Designing a nanobody against a TF-B3 domain-containing protein

A tyrosine at the end of a short helix stood out at the binding site of this target, a TF-B3 domain-containing protein from Malpighiales. All structures and binding outcomes described here were predicted by computer, not measured.

Target: MEQIQLFTKQLSRTDVLYALSVPSNALQYFIIPEGAHSVEFEAVDLTGFTWRFRLSTRSTGRYPKPVILQSSWHRFVEQKGLIPNDRVMFFLDHDEENGIRCRVRAQRKIMRLFGYDFWVDVQDLHFYDV

Starting nanobody: EVQLVESGGGVVQPGGSLRLSCAASGFTLSRYIMYWYRQAAGIERELIARITPNGDTYYVDSVKGRFTISRDNSENTMYLQMNSLRAEDTGLYYCAKGPKLGASSNNKYIWGQGTLVTVSS

Here is the predicted structure of the unmutated complex.
């Protein structure tokens, strides 16, 4: 069973507040229709919840980098309570019955010991339905 | 119709070489992650090598240094050069087209029928 890491990123303040900047080499794993500038995709987190994201190839700001648009990324940030320096990981997981799945995982550094960083998964900020 | 046809399998002595081919039709091979898998008797299919659209390669440790994945975009064909073959390399070798994100019709692997490699003295 193979997992392919699309990218891992330690979040900047801008990534937490706005759109998520994505490394350009991750584009090789997406189909963007001819003439289009964005594509929607799904990613499943550790709880099994399916998130919908929109990847855009249009440049915004200073340099041409793909982004996951704020409108789709914002809900994930809020639900997970992400802060700057948390890391997010997007990867592909193969399931012969269901085909490819994109997975998303968020982690927080809790300590540095003997030169090694220790990361834990960020737990959901659950708001029970009223 | 998307198809993958493997060829180049055969019987070879230990230490020998074979070159497998994977001819693709119905899609542009260089736009997808392409894989070589093998299946020995009584074992689940295992990944042995893959190449990404950007040309990045991966090999499982047991074949690293002996096998080389490559492609020829003008022929829409992928290759696996297998050198220094061992008895444990015996099996049915498959190529596969990997999925991409963004379209439901591309969310599954597409497999060839396989080509048999037998390494025996």
């Amino acid at each position: 069973m193979e997992q392919i890491q699309l990218f891992t990123k330690q979040l900047s303040r801008t990534d937490v507040l706005y759109a998520l900047s994505v490394p350009s080499n991750a584009l090789q794993y997406f189909i963007i229709p001819e003439g289009a500038h964005s594509v929607e995709f799904e990613a499943v987190d550790l709880t099994g919840f399916t998130w919908r994201f929109r990847l855009s190839t249009r440049s915004t700001g200073r340099y041409p980098k793909p982004v996951i648009l704020q409108s789709s990324w914002h809900r994930f940030v809020e639900q997970k309570g992400l802060i700057p320096n948390d890391r997010v990981m997007f990867f592909l997981d193969h399931d012969e019955e269901n085909g490819i799945r994109c997975r998303v995982r968020a982690q927080r550094k809790i300590m540095r010991l003997f030169g090694y960083d220790f990361w834990v998964d960020v737990q959901d900020l659950h708001f029970y339905d009223v | 119709e998307v198809q993958l046809v493997e060829s180049g399998g055969g019987v070879v002595q230990p230490g020998g070489s074979l070159r497998l081919s994977c001819a693709a039709s119905g899609f542009t091979l260089s736009r997808y992650i392409m894989y070589w898998y093998r299946q020995a008797a009584g074992i689940e299919r295992e990944l042995i090598a893959r190449i990404t659209p950007n040309g990045d390669t991966y090999y499982v440790d047991s074949v690293k240094g002996r096998f080389t994945i490559s492609r020829d975009n003008s022929e829409n064909t992928m290759y696996l050069q297998m050198n220094s073959l061992r008895a444990e390399d015996t099996g049915l070798y498959y190529c596969a087209k990997g999925p991409k994100l963004g379209a439901s019709s591309n969310n599954k692997y597409i497999w060839g029928q396989g080509t048999l490699v037998t390494v025996s003295s």

Numbering ran sequentially along each chain, without an antibody scheme. At the start, that target tyrosine, Tyr29, met binder Ile33 in CDR1 and Lys100 and Leu101 in CDR3, while CDR2 reached target Glu2 and Gln28. Each variant was made from, and compared with, the best binder so far, called the reference.

1. The Y58N variant was predicted to gain affinity and became the reference. In CDR2, Tyr58 had made no lasting contact, whereas Asn58 rested against target Met1, as binder Leu47 and Arg50 now did too. Arg50 traded its salt bridge with target Glu2 for a hydrogen bond to that residue's backbone. A small polar side chain may have let the target's N-terminus settle closer.

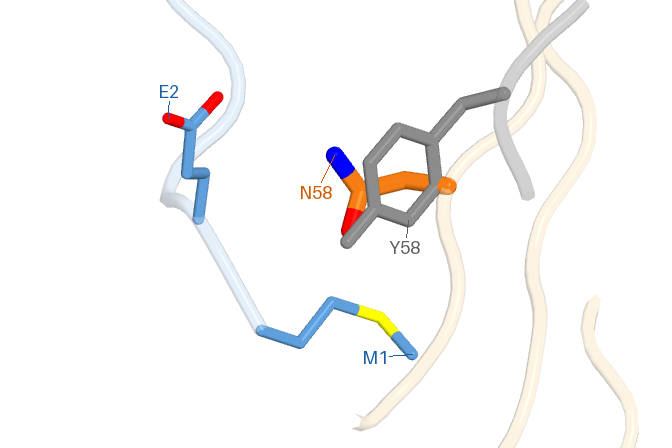
Y58N beside target Met1 and Glu2, with the old side chain gray, the new one orange and target residues blue. In every panel, a dashed line is a polar contact in that particular model; a bond that most other predictions lack is treated as absent in the text.

2. With T52N+P99Y, the modelled binder appeared to hold the target less tightly. In CDR2, Asn52 hydrogen-bonded to target Tyr29, which threonine had only grazed. In CDR3, Tyr99 lay against target Ile100, as proline had. Binder Tyr35 and Tyr37 also gained contacts, so the contacts did not explain the loss.

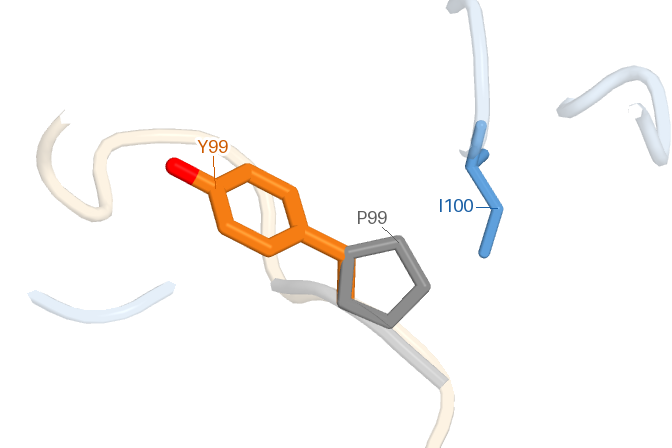
P99Y beside target Ile100.

3. Due to R50G, the predicted interaction was severely undermined. Arg50 in CDR2 had touched target Met1 and Ile4 and hydrogen-bonded to the Glu2 backbone; with glycine, the binder could not be placed reliably. Arginine's long chain and polar tip probably secured the target's N-terminus, and glycine offered neither.

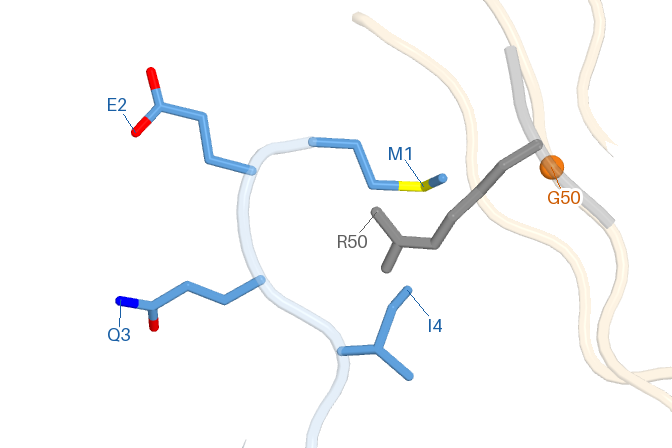
R50G with target Met1, Glu2, Gln3 and Ile4.

4. The T52A+P53L variant lost predicted affinity. Ala52 gave up threonine's faint touch on target Gln28 and Tyr29. Leu53 reached both, where proline had met only Gln28, but binder Asn54 lost its packing and backbone hydrogen bond with Gln28. Either edit might have shifted CDR2.

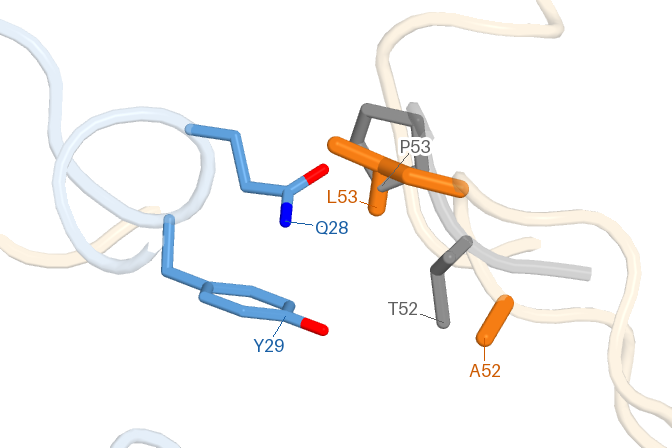
T52A+P53L beside target Gln28 and Tyr29.

5. With P53N, the binder was expected to bind far less tightly. Pro53 had leaned on target Gln28, and its replacement left no dependable model of the complex. Proline's ring restricts the backbone, so it plausibly held CDR2 in a shape that suited the target helix.

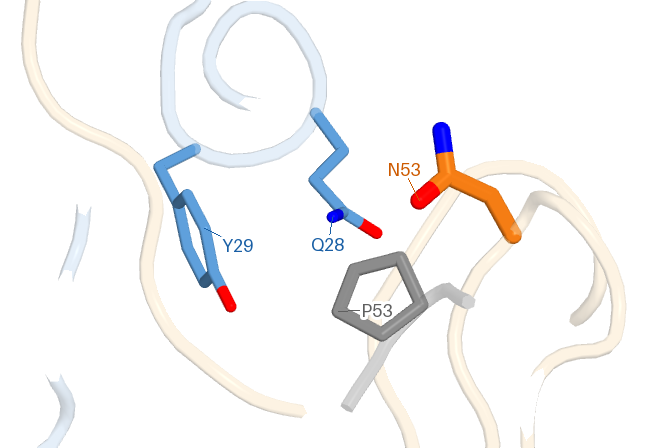
P53N beside target Gln28 and Tyr29.

6. Due to P53R+L101D, the computed interaction was greatly weakened, and no trustworthy arrangement emerged. Leu101 had nestled among target Phe30, Phe41, Leu92 and Cys102, its backbone hydrogen-bonded to those of Tyr29 and Ile31. Burying a charged aspartate there was probably costly, but binder Pro53, which had met target Gln28, was also removed, so neither edit could be singled out.

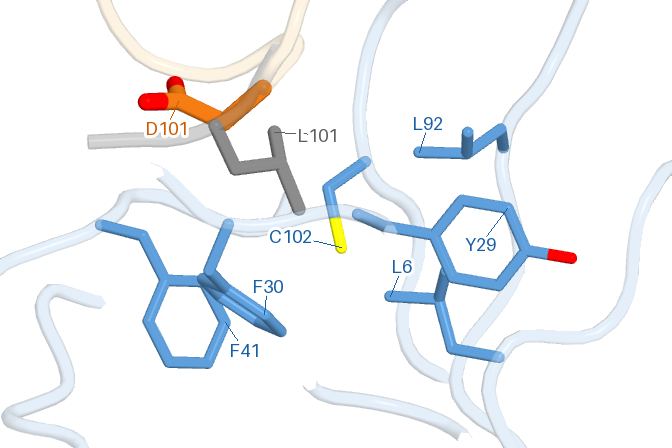
L101D laid onto the earlier design's pose, among target Leu6, Tyr29, Phe30, Phe41, Leu92 and Cys102.

7. The Y32N variant roughly kept its predicted affinity, and the reference stayed unchanged. Tyr32 in CDR1 had only brushed target Ile31, and asparagine found no stable partner. The ring apparently contributed little in this design.

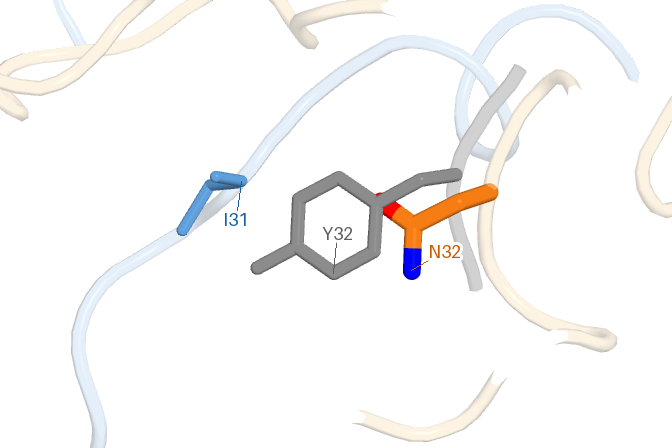
Y32N near target Ile31.

8. With K100G+Y109E, the binder was predicted to bind more tightly, and both CDR3 edits were carried forward. Lys100 had hydrogen-bonded to the backbone of target Gln28 and lain along Tyr29, Phe30 and Ile31; glycine merely skimmed Tyr29 and Ile31. Glu109 lost tyrosine's hydrogen bond to target His94 and its packing against Gly99 and Ile100. However, binder Arg31 now reached target Ile31, and binder Leu101 reached target Leu6. The loop may have seated better, although neither edit was tested alone.

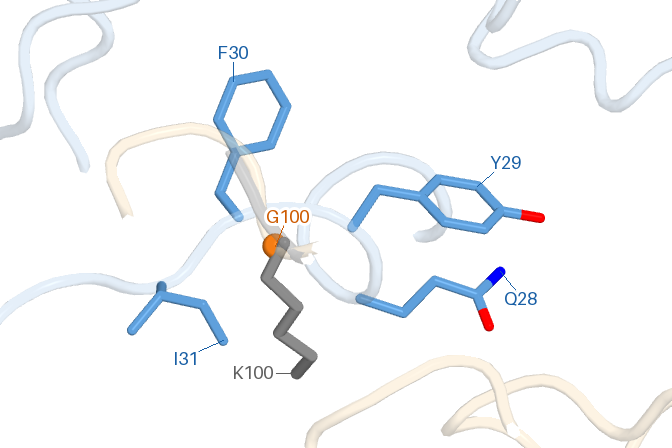
K100G with target Gln28, Tyr29, Phe30 and Ile31.

9. N106G left the modelled interaction essentially undisturbed and was not retained. Neither Asn106 in the reference nor glycine held a steady contact from this CDR3 position. Elsewhere, binder Thr52 gained target Tyr29 while binder Arg31 let go of target Ile31.

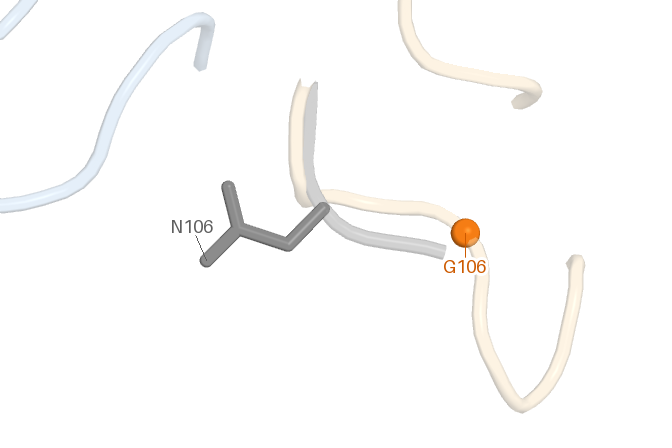
N106G, with the old binder laid onto the new pose and no target residue close enough to draw.

10. The R31N+T52L variant was computed to lose affinity. In CDR1, Arg31 had pressed against target Ile31, whereas asparagine hardly reached it or Gln28. Thr52 had hydrogen-bonded to target Gln28 in this reference; leucine, lacking a hydroxyl, made only glancing contact with Ile4, Gln28 and Tyr29. Either loss could have mattered.

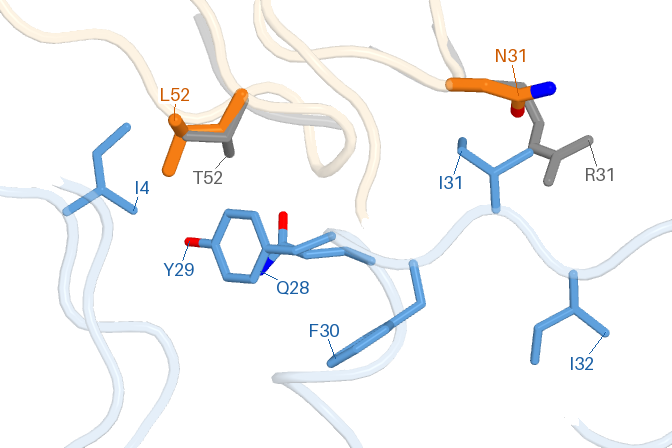
R31N+T52L with target Ile4, Gln28, Tyr29, Phe30, Ile31 and Ile32.

11. With N58L, the binder appeared in the prediction to bind less tightly. Leu58 lost target Met1 and scarcely met Glu2. Binder Leu47 and Arg50 also released Met1, which now touched binder Tyr37, and Arg50 reverted from its backbone hydrogen bond to the salt bridge with Glu2. Since leucine is near asparagine in size, the polar amide seemed important.

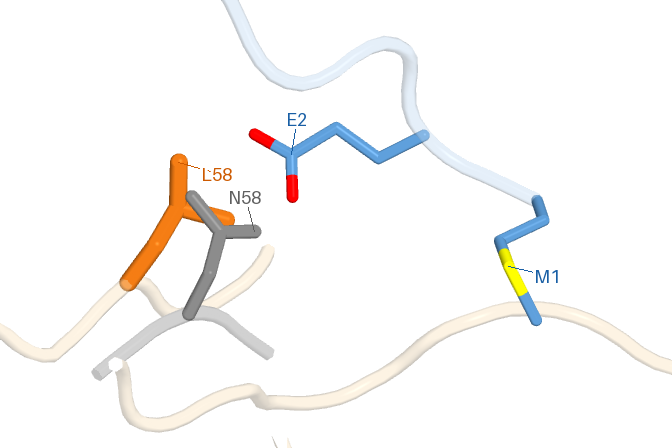
N58L beside target Met1 and Glu2.

12. Due to Y32W+N54T, the predicted interaction was badly undermined. Trp32 lay on target Ile31, as Tyr32 did in this reference. Thr54 kept the packing and backbone hydrogen bond with target Gln28 but lost asparagine's further hydrogen bond to it. Binder Arg31 lost target Ile31, while binder Asn58 gained hydrogen bonds to target Glu2. These mixed changes did not readily explain so large a drop.

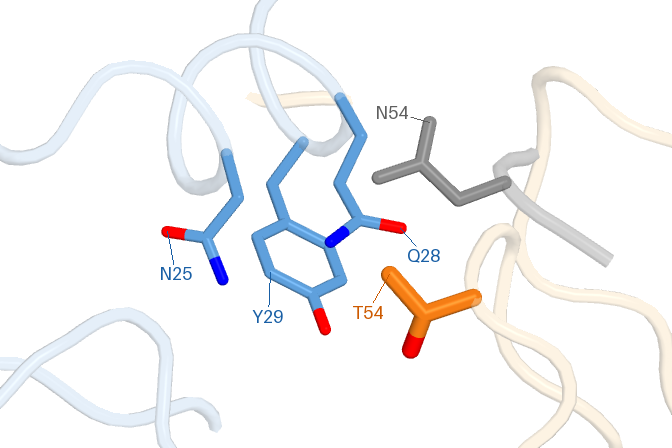
N54T with target Asn25, Gln28 and Tyr29.

13. The L101F variant lost affinity in the model. Phenylalanine kept leucine's contacts with target Leu6, Tyr29, Phe30, Leu92 and Cys102, along with the backbone hydrogen bonds. The contacts therefore gave no explanation, though a larger, flat ring may have fitted the pocket less comfortably than branched leucine.

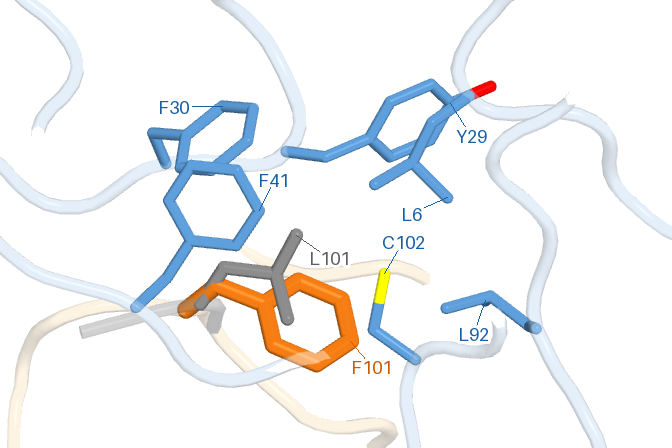
L101F among target Leu6, Tyr29, Phe30, Phe41, Leu92 and Cys102.

14. With R31K, the binder was expected to bind about as tightly, and the reference stood. Lysine only grazed target Gln28 and Ile31, where arginine had made firm contact with Ile31. That packing seemed dispensable, at least with the positive charge preserved.

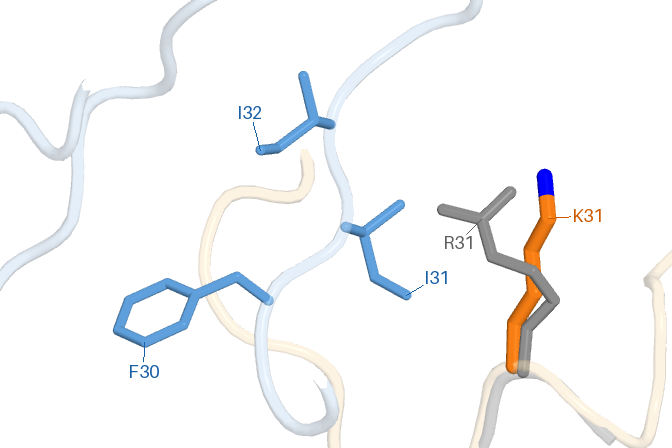
R31K beside target Phe30, Ile31 and Ile32.

15. Due to N58V, the computed interaction was weakened. Valine made no lasting contact, binder Leu47 and Arg50 lost target Met1, and Arg50 lost its hydrogen bond to the Glu2 backbone. Like tyrosine and leucine, valine apparently could not organize the target's N-terminus as asparagine did, so small size alone seemed insufficient.

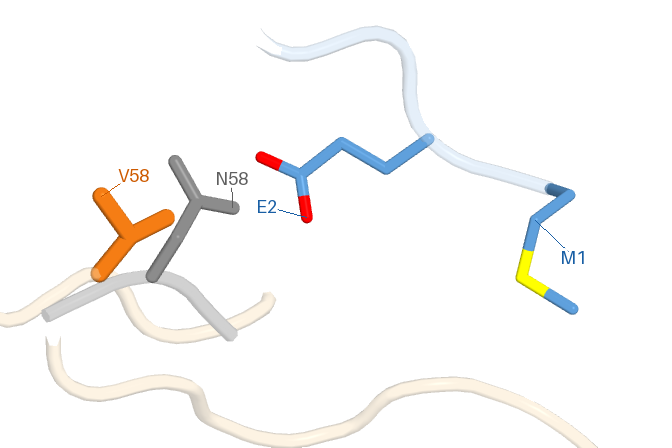
N58V beside target Met1 and Glu2.

16. The P99N variant gained predicted affinity and became the reference. Asn99 kept proline's contact with target Ile100, added target Gly99 and hydrogen-bonded to the Ile100 backbone. Binder Ile33 moved from target Ile4 to Ile100, and binder Tyr35 and Tyr37 engaged target His94, although binder Arg31 lost target Ile31. Asparagine, a hydrogen-bond donor unlike proline, probably suited the accessible backbone of this strand.

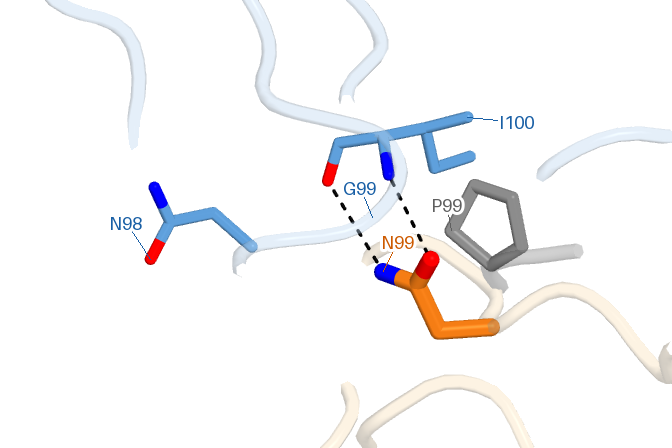
P99N with target Asn98, Gly99 and Ile100.

17. With Y35D, the modelled binder appeared to bind less tightly. Tyr35 in CDR1 had both lain against and hydrogen-bonded to target His94; aspartate did neither. In the framework, Tyr37 lost target His94 and Glu96, and Arg45 lost its salt bridge to Glu96. Aspartate was probably too short, and its charge may have repelled this acidic loop.

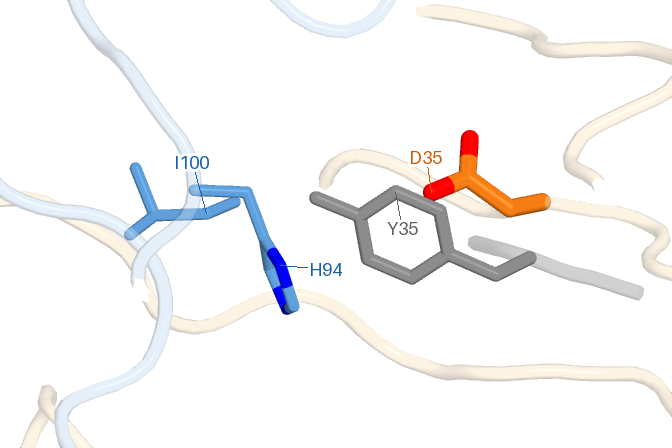
Y35D near target His94 and Ile100.

The best design overall was variant 16, carrying Y58N+P99N+K100G+Y109E. It was predicted to bind far better than the starting nanobody, and its interface was modelled with confidence.

Final nanobody: EVQLVESGGGVVQPGGSLRLSCAASGFTLSRYIMYWYRQAAGIERELIARITPNGDTNYVDSVKGRFTISRDNSENTMYLQMNSLRAEDTGLYYCAKGNGLGASSNNKEIWGQGTLVTVSS

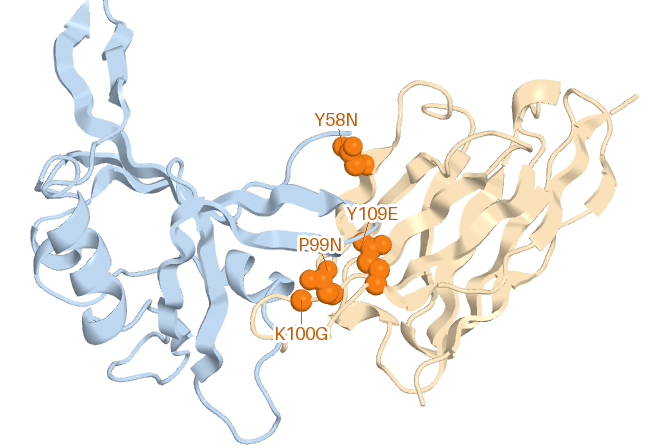
The final complex, with the target pale blue, the binder pale orange and side chains that differ from the start as orange spheres.

The predictions favored a binder with a hydrophobic anchor surrounded by well-placed polar groups. Leucine at binder position 101 filled the pocket lined by target Leu6, Phe30, Leu92 and Cys102, while its backbone paired with target Tyr29 and Ile31. At the target's N-terminus, they favored a long arginine at binder position 50 and a small amide at 58. Against target Gln28, they favored the binder's original Thr52, rigid Pro53 and Asn54, though only the proline was tested alone.

Along the target stretch from His94 to Ile100, the predictions favored asparagine at binder position 99 and tyrosine at 35, supported by framework Tyr37 and Arg45. Binder Gly100 and Glu109 were favored as a pair, and in the final model Glu109 hydrogen-bonded to target His94. R31K, Y32N and N106G made little difference. The predictions argued against removing binder Arg50 or Pro53, placing hydrophobic residues at 58, putting aspartate at 35, combining Y32W with N54T, and giving position 101 an aromatic ring or, probably, a charge.